# Shaping a minibinder against Campylobacter HypA

The target is the hydrogenase maturation factor HypA from Campylobacter. Its binding site runs along the C-terminal strand and the helix beside it, then continues across another strand and a cluster of loops.

Target sequence: MHELSIIIDLIELCEENAKKNKAEQVDEIIIKIGKLSGVEAHYLQSAFEFYHVTSDICKNAKLTINIQPVIVFCNDCNQNSELKDNNFKCQKCGSRNLKVIDGEDMYLMQIIMH

Starting minibinder, 72 residues: GRRFRIDVEYRFNDSEGLTIEELPDGRLRITAYAATEAAARRGLARLLNYLERADAPDIEFELEIVIRPAAQ

Co-folded model of the target and the binder:
């Protein structure tokens, strides 16, 4: 897992979107990091601070990181609940018949530009 | 220029999902879905690393990979 390589890809994606929309600058980059994504927010933020200044379009951008807990759907009671660190069961009924519905991935959610 | 927002929702990871079910013998079956075996294996590795870091109790697992081409 290489947080710098993720930031390089993120900045390229933001530059592409800025050019498509004929923006002059990216002001804010909003990402969501799921707890199961394997991405460490502190290291990602540090890599961003190091790298973003090399991009003319993103040099003034702020990175906003939202941490997403693991959310599961219980197939037995049809409720969503947060999957706690070491507890593989539905908070409502105790079932272990679960589907992970959020917290698995990292996403670029929004870009704010002018 | 005016300030504006675009919604992107670009997904960096290539896994297609994880499911958990309890087997009759008390073990857990964890199934990883992805378009390729490599992506499914990465999804399982992330889960196992999460459990290791979280000091999870000793739980016996059956691990399964389901390969399906990306639909979207």
């Amino acid at each position: 897992m290489h947080e710098l390589s993720i930031i390089i890809d993120l900045i390229e994606l933001c530059e592409e979107n800025a050019k498509k929309n004929k923006a002059e600058q990216v002001d804010e980059i909003i990402i969501k990091i799921g707890k199961l994504s394997g991405v460490e927010a502190h290291y990602l933020q540090s890599a961003f601070e190091f790298y973003h200044v090399t991009s003319d379009i993103c040099k003034n951008a702020k990175l906003t990181i939202n941490i997403q807990p693991v959310i599961v759907f219980c197939n037995d009671c049809n409720q969503n609940s947060e999957l706690k660190d070491n507890n593989f069961k539905c908070q409502k009924c105790g079932s272990r018949n679960l589907k992970v519905i959020d917290g698995e991935d990292m996403y670029l959610m929004q870009i704010i530009m002018h | 220029g005016r300030r504006f927002r675009i919604d992107v929702e670009y997904r960096f990871n290539d896994s297609e999902g994880l499911t958990i079910e309890e087997l009759p013998d008390g073990r857990l079956r964890i199934t990883a879905y992805a378009a390729t075996e490599a992506a499914a294996r990465r999804g399982l590795a992330r889960l196992l690393n999460y459990l290791e870091r979280a000091d999870a109790p000793d739980i016996e697992f059956e691990l399964e990979i389901v390969i399906r081409p990306a639909a979207q």

All structures and binding outcomes here are computer predictions, not measurements. Each trial mutates the incumbent, the best design so far. Residues belong to the binder unless marked as the target's.

## The paired strands

What do Val8→Met and Phe12→Trp do together?

Predicted affinity is about the same, so the starting design remains the incumbent. Met8 keeps its backbone hydrogen bond to target Met109 and now also packs against it. Trp12 meets the same largely hydrophobic patch as Phe12, including target Ile6, Leu10 and Leu108. There seems to be room for larger side chains, although binder Ile6 loses some packing.

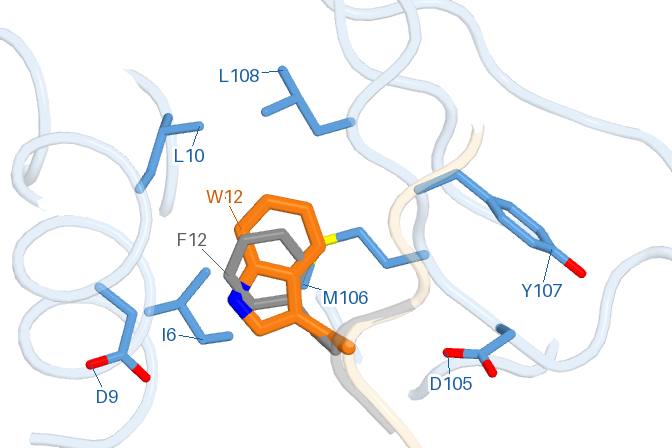
Phe12→Trp near target Ile6, Leu10 and Leu108, with the old side chain gray, the new one orange and target residues blue. Dashes in these pictures mark polar contacts in a single prediction; a bond that most other predictions lack is treated as absent in the text.

How does the design respond to Ile20→Lys and Arg53→Ile?

Predicted affinity is far lower, and both are discarded. Ile20 lay against target Phe88 and Leu98, whereas Arg53 only grazed target Glu40. The variant cannot be placed reliably, but a charge in that hydrophobic patch is a plausible cause.

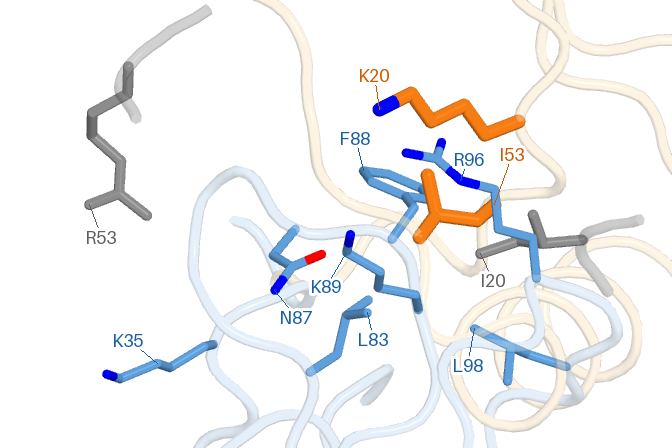
Ile20→Lys and Arg53→Ile overlaid on the incumbent's pose, with target Lys35, Phe88 and Leu98.

What comes of Glu9→Lys, Pro57→Thr and Ile59→Glu?

Predicted affinity hardly moves, and the incumbent stays. Position 9 bonds to target Leu108 and Met109 through its backbone, which may explain why either charge fits. In a binder loop, Thr57 loses proline's faint contact with target Asn86, and Glu59 forms a salt bridge with target Arg96.

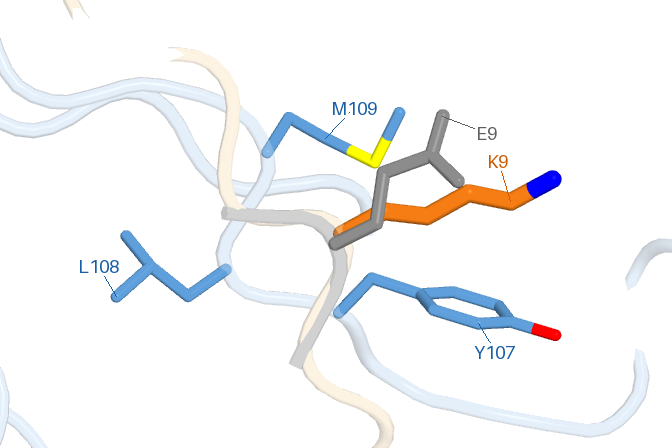
Glu9→Lys beside target Tyr107, Leu108 and Met109.

## The binder's helix and neighbouring strands

What happens with Tyr50→Phe?

The mutation leaves predicted affinity essentially level and is not kept. Without its hydroxyl, this helix residue loses a hydrogen bond to target Asp85, but the ring still meets target Leu36 and now reaches target Val70 and Leu83. That packing may offset the lost bond.

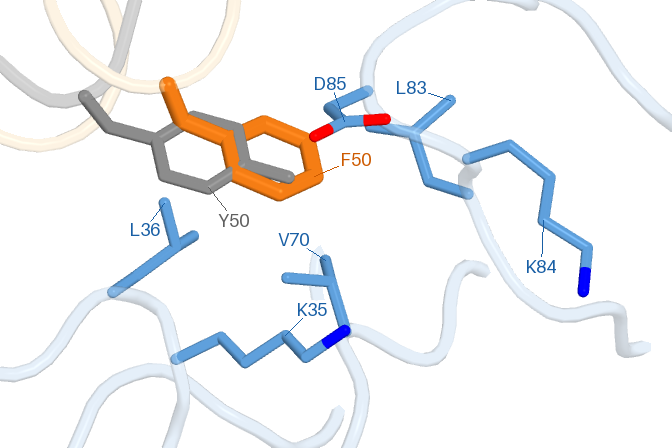
Tyr50→Phe among target Leu36, Val70, Leu83 and Asp85.

And Tyr50→Lys, with Arg2→Lys and Glu22→Pro?

Predicted affinity is lower, so the incumbent stands. No dependable pose emerges. Lysine removes the ring that rested on target Lys35 and Leu36, and proline may distort the strand beside target Arg96. Either could be responsible, while Arg2 had little contact to lose.

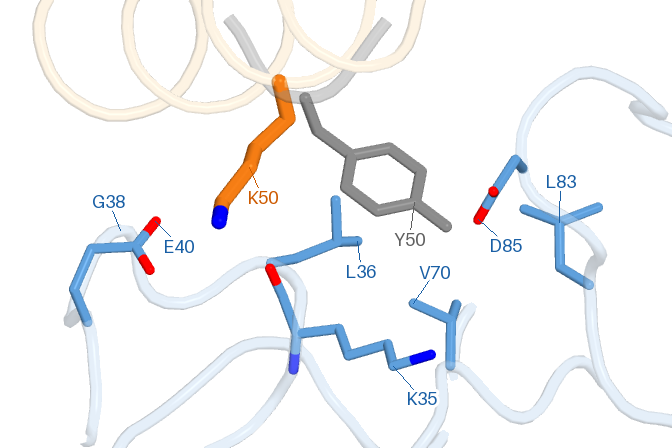
Tyr50→Lys overlaid on the incumbent's pose, near target Lys35, Leu36 and Asp85.

Where do Arg3→Gln, Asp7→Glu and Leu18→Phe lead?

They give much the same predicted affinity, and none is retained. Gln3 replaces a salt bridge to target Asp27 with a hydrogen bond, and the longer Glu7 bonds to target Gln110. Phe18 keeps the backbone pairing with target Val100 but no longer packs against target Glu104. These exchanges may be minor or may cancel.

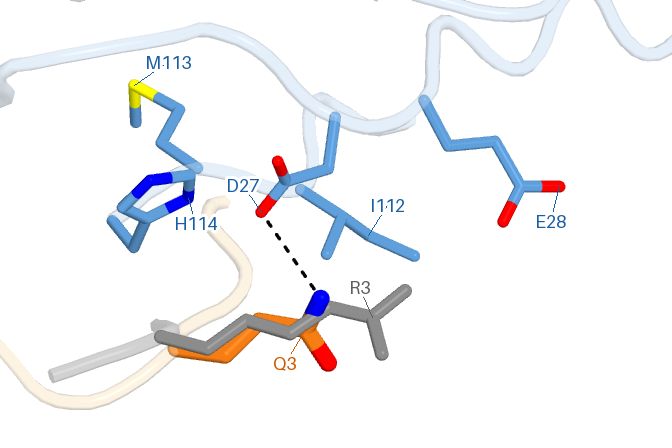
Arg3→Gln near target Asp27, Glu28 and Ile112.

What about Arg2→Gln, Phe4→Ala and Ile59→Met?

Little changes in predicted affinity, and the incumbent remains. Ala4 gives up the ring's packing on target Asn21, Ala23 and Met113 but preserves the backbone bond to the last of these. Met59 settles against target Arg96, and Gln2 stays peripheral. The Phe4 ring appears dispensable, at least in this combination.

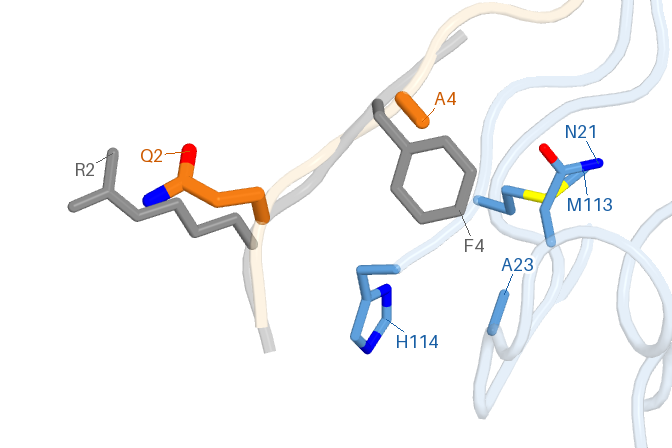
Phe4→Ala and Arg2→Gln with target Asn21, Ala23, Met113 and His114.

How does Leu51→Met fare?

With predicted affinity about unchanged, it is set aside. Both side chains reach from the helix to target Phe88, as might be expected of hydrophobic residues of similar size.

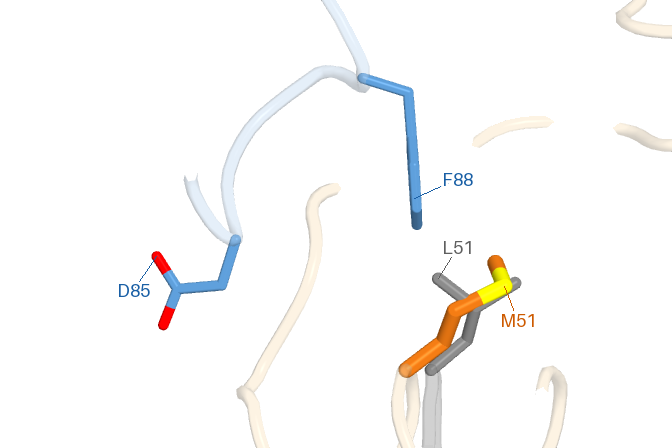
Leu51→Met beside target Asp85 and Phe88.

What follows from Leu51→Ala with Glu22→Gly?

Predicted affinity is higher, and this variant becomes the incumbent. Ala51 still touches target Phe88, while position 22 trades packing on target Arg96 for a backbone-to-backbone hydrogen bond with it. Tyr50 also gains contact with target Val70, and Ile59 with target Phe88. Smaller side chains may let the surfaces settle together, though neither mutation is tested alone.

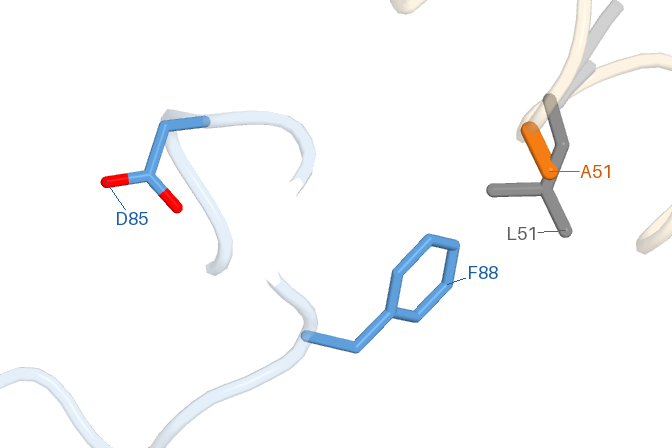
Leu51→Ala beside target Asp85 and Phe88.

What is the effect of Ile6→Ser, Ala56→Phe and Ile59→Trp?

The trio has lower predicted affinity and is dropped. Ser6 keeps its backbone pairing and bonds to target Asn17, but loses isoleucine's packing on target Ile111 and Met113. Phe56 reaches target Asn86 and Phe88, while Trp59 leaves the interface. Lost hydrophobic contact at position 6 or 59 may outweigh the gains.

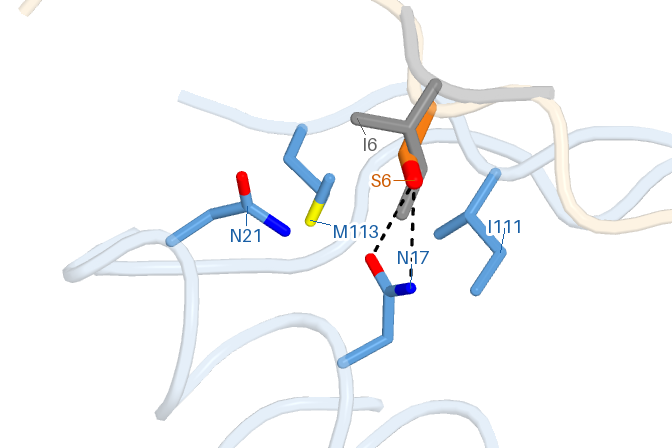
Ile6→Ser among target Asn17, Asn21, Ile111 and Met113.

## The target's loops and adjoining strands

What does Arg46→Asn do?

It yields higher predicted affinity and is carried forward. Arginine simply leaned on target Ser37. Asparagine hydrogen-bonds to the backbone of target Leu36 and Ser37 and packs against that leucine. A short amide seems well suited to linking the binder's helix to this loop's exposed backbone.

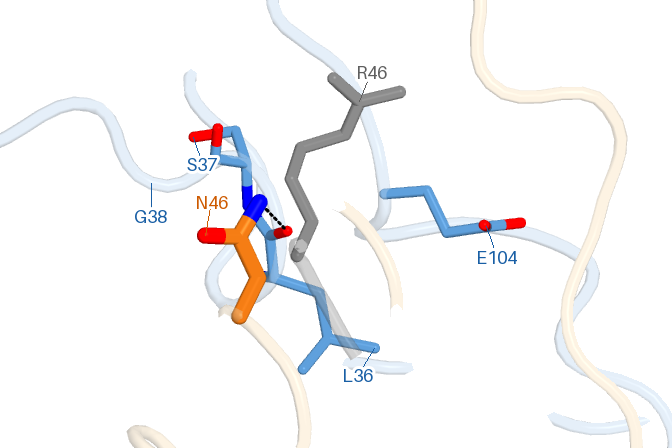
Arg46→Asn next to target Leu36, Ser37 and Gly38.

How do Arg3→Tyr and Tyr50→Lys turn out?

Predicted affinity is much lower, and neither is adopted. In the incumbent, Arg3 forms salt bridges with target Asp27 and Glu28, and Tyr50 nestles among target Lys35, Leu36, Val70 and Asn86. The variant's placement is uncertain. Both trials containing Lys50 lose ground while Phe50 is tolerated, suggesting that the ring matters, although lysine is never tested alone.

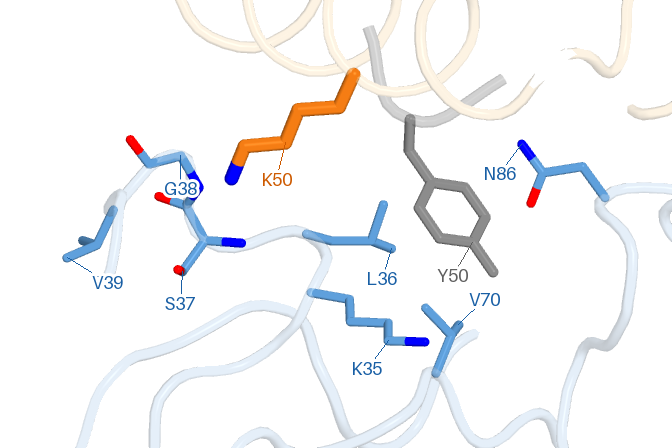
Tyr50→Lys overlaid on the incumbent's pose, with target Lys35, Leu36, Val70 and Asn86.

What results from Leu18→Trp?

Lower predicted affinity, so leucine stays. Trp18 retains the backbone bond to target Val100, but loses contact with target Glu104 and reaches target Leu36. Asn46 meanwhile loses its packing and hydrogen bond to that same leucine. The bulky indole may be crowding out the asparagine.

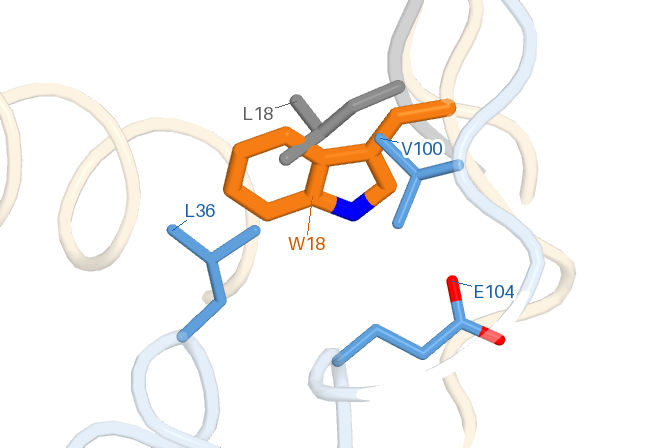
Leu18→Trp with target Leu36, Val100 and Glu104.

And Arg2→His, Val8→Ala and Leu47→Glu?

This trial ends with far lower predicted affinity, leaving the incumbent in place. Without a trustworthy pose, only the old contacts offer clues. Arg2 was marginal, Val8 rested on target Leu108 and Ile111, and Leu47 on target Phe88. Shrinking one hydrophobic side chain and charging the other could both be costly.

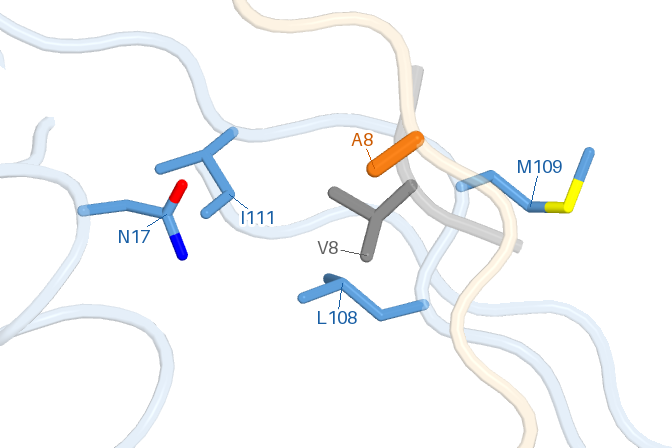
Val8→Ala near target Leu108, Met109 and Ile111.

What do Glu21→Gln, Ile30→Leu and Ala54→Gly bring?

Predicted affinity is higher, and all three join the incumbent. Leu30 reaches target Phe88, where isoleucine made no stable contact, and Tyr50 now touches that ring too. Gly54 eases away from target Asn86, while Gln21 only brushes the target. Fuller burial of target Phe88 is a reasonable explanation, but no single mutation can take the credit.

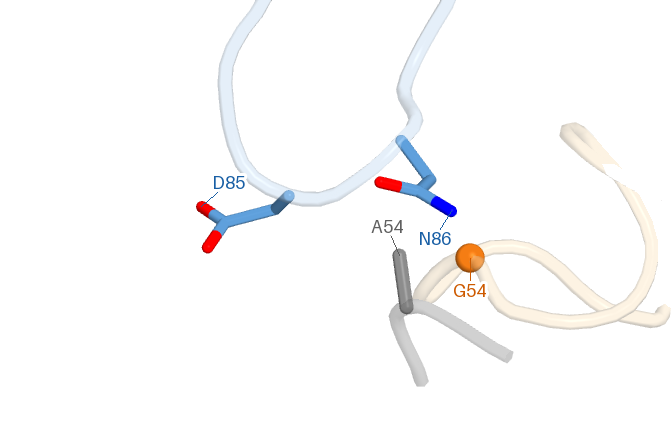
Ala54→Gly beside target Asp85 and Asn86.

## The rim and the scaffold behind it

How do Ala35→Pro and Leu44→Ala play out?

They leave predicted affinity lower and are rejected. Neither position steadily contacts the target before or after. Yet Leu30 loses touch with target Phe88, and Ile20 with target Leu98, so the effect may pass through the binder's fold.

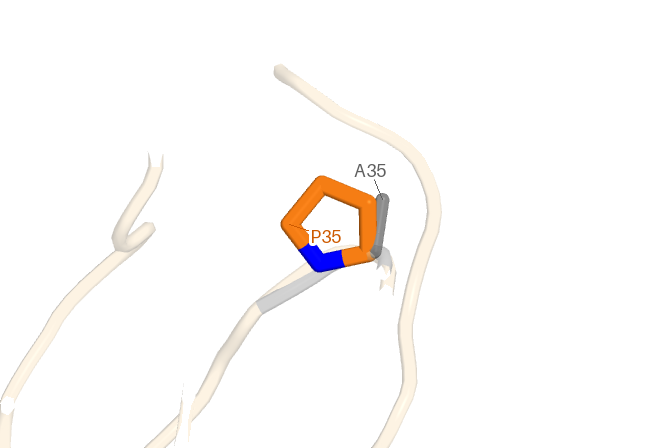
Ala35→Pro, with no target residue close enough to draw.

What happens with Asn13→Tyr?

Predicted affinity comes out lower, and asparagine is retained. Asn13 hydrogen-bonded to target Asp105 and the backbone of target Glu104. Tyr13 still contacts target Asp105 and reaches target His2 and Val39, but positions 13, 15 and 18 all lose their hold on target Glu104. The larger residue appears to disturb this loop's polar network.

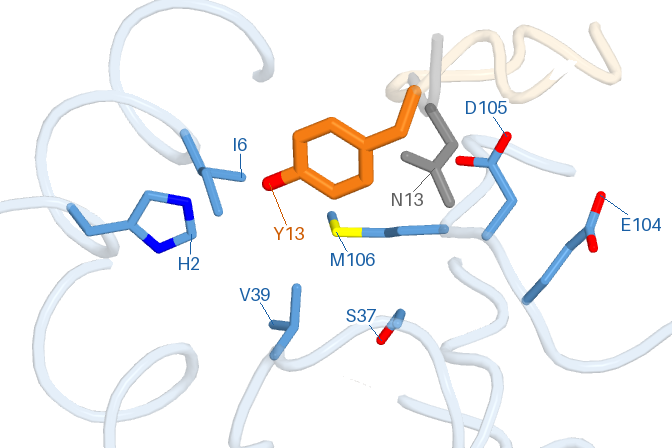
Asn13→Tyr among target His2, Val39, Glu104 and Asp105.

What about Glu52→Arg with Leu63→Pro?

The pair gives lower predicted affinity and is not kept. Neither position has a lasting target contact in either design, and the small shifts elsewhere do not explain the result. Proline might weaken the binder strand that holds it.

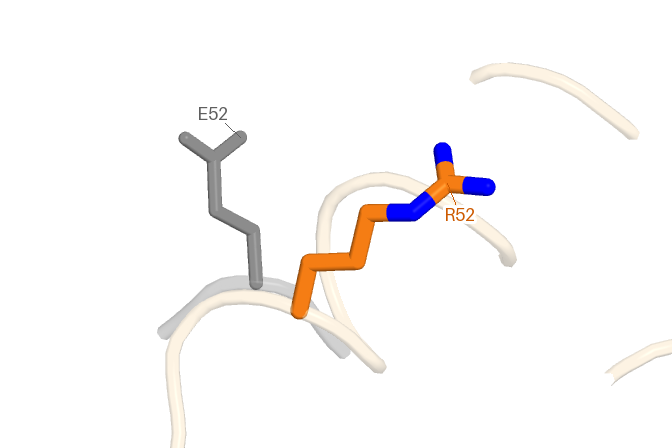
Glu52→Arg, with no target residue near enough to show.

## The whole interface

The best design carries Glu21→Gln, Glu22→Gly, Ile30→Leu, Arg46→Asn, Leu51→Ala and Ala54→Gly. Its predicted affinity is far higher than the starting design's, and its interface is modelled with confidence.

Final sequence: GRRFRIDVEYRFNDSEGLTIQGLPDGRLRLTAYAATEAAARRGLANLLNYAERGDAPDIEFELEIVIRPAAQ

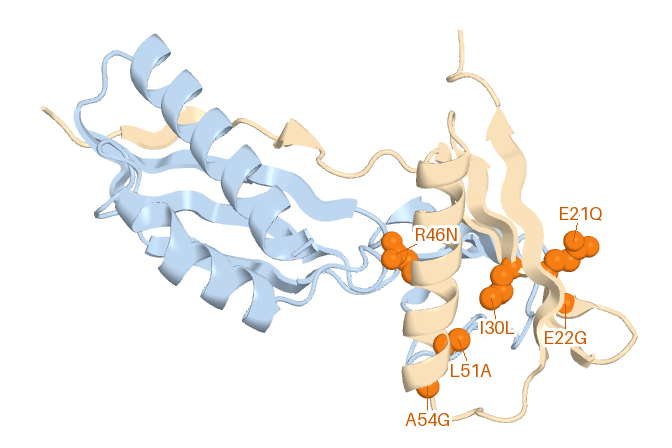
The final complex, with the target pale blue, the binder pale orange and side chains that differ from the start as orange spheres.

What does HypA want from a binder?

The predictions favor backbone pairing along the stretch from target Met106 to Met113, backed by hydrophobic side chains at binder positions 6, 8 and 12, with further pairing from Leu18 and Ile20 to target Val100 and Leu98. They favor a nonpolar pocket around target Phe88, built from Ile20, Leu28, Leu30, Leu47, a small Ala51 and an aromatic ring at position 50. Short amides suit the target's loops, with Asn46 at target Leu36 and Ser37, and Asn13 at target Glu104 and Asp105.

The predictions disfavor tyrosine at 13 and tryptophan at 18. Less certainly, since these mutations come in combinations, they argue against charges at 20, 47 and 50, smaller side chains at 6 and 8, and proline in the binder's strands.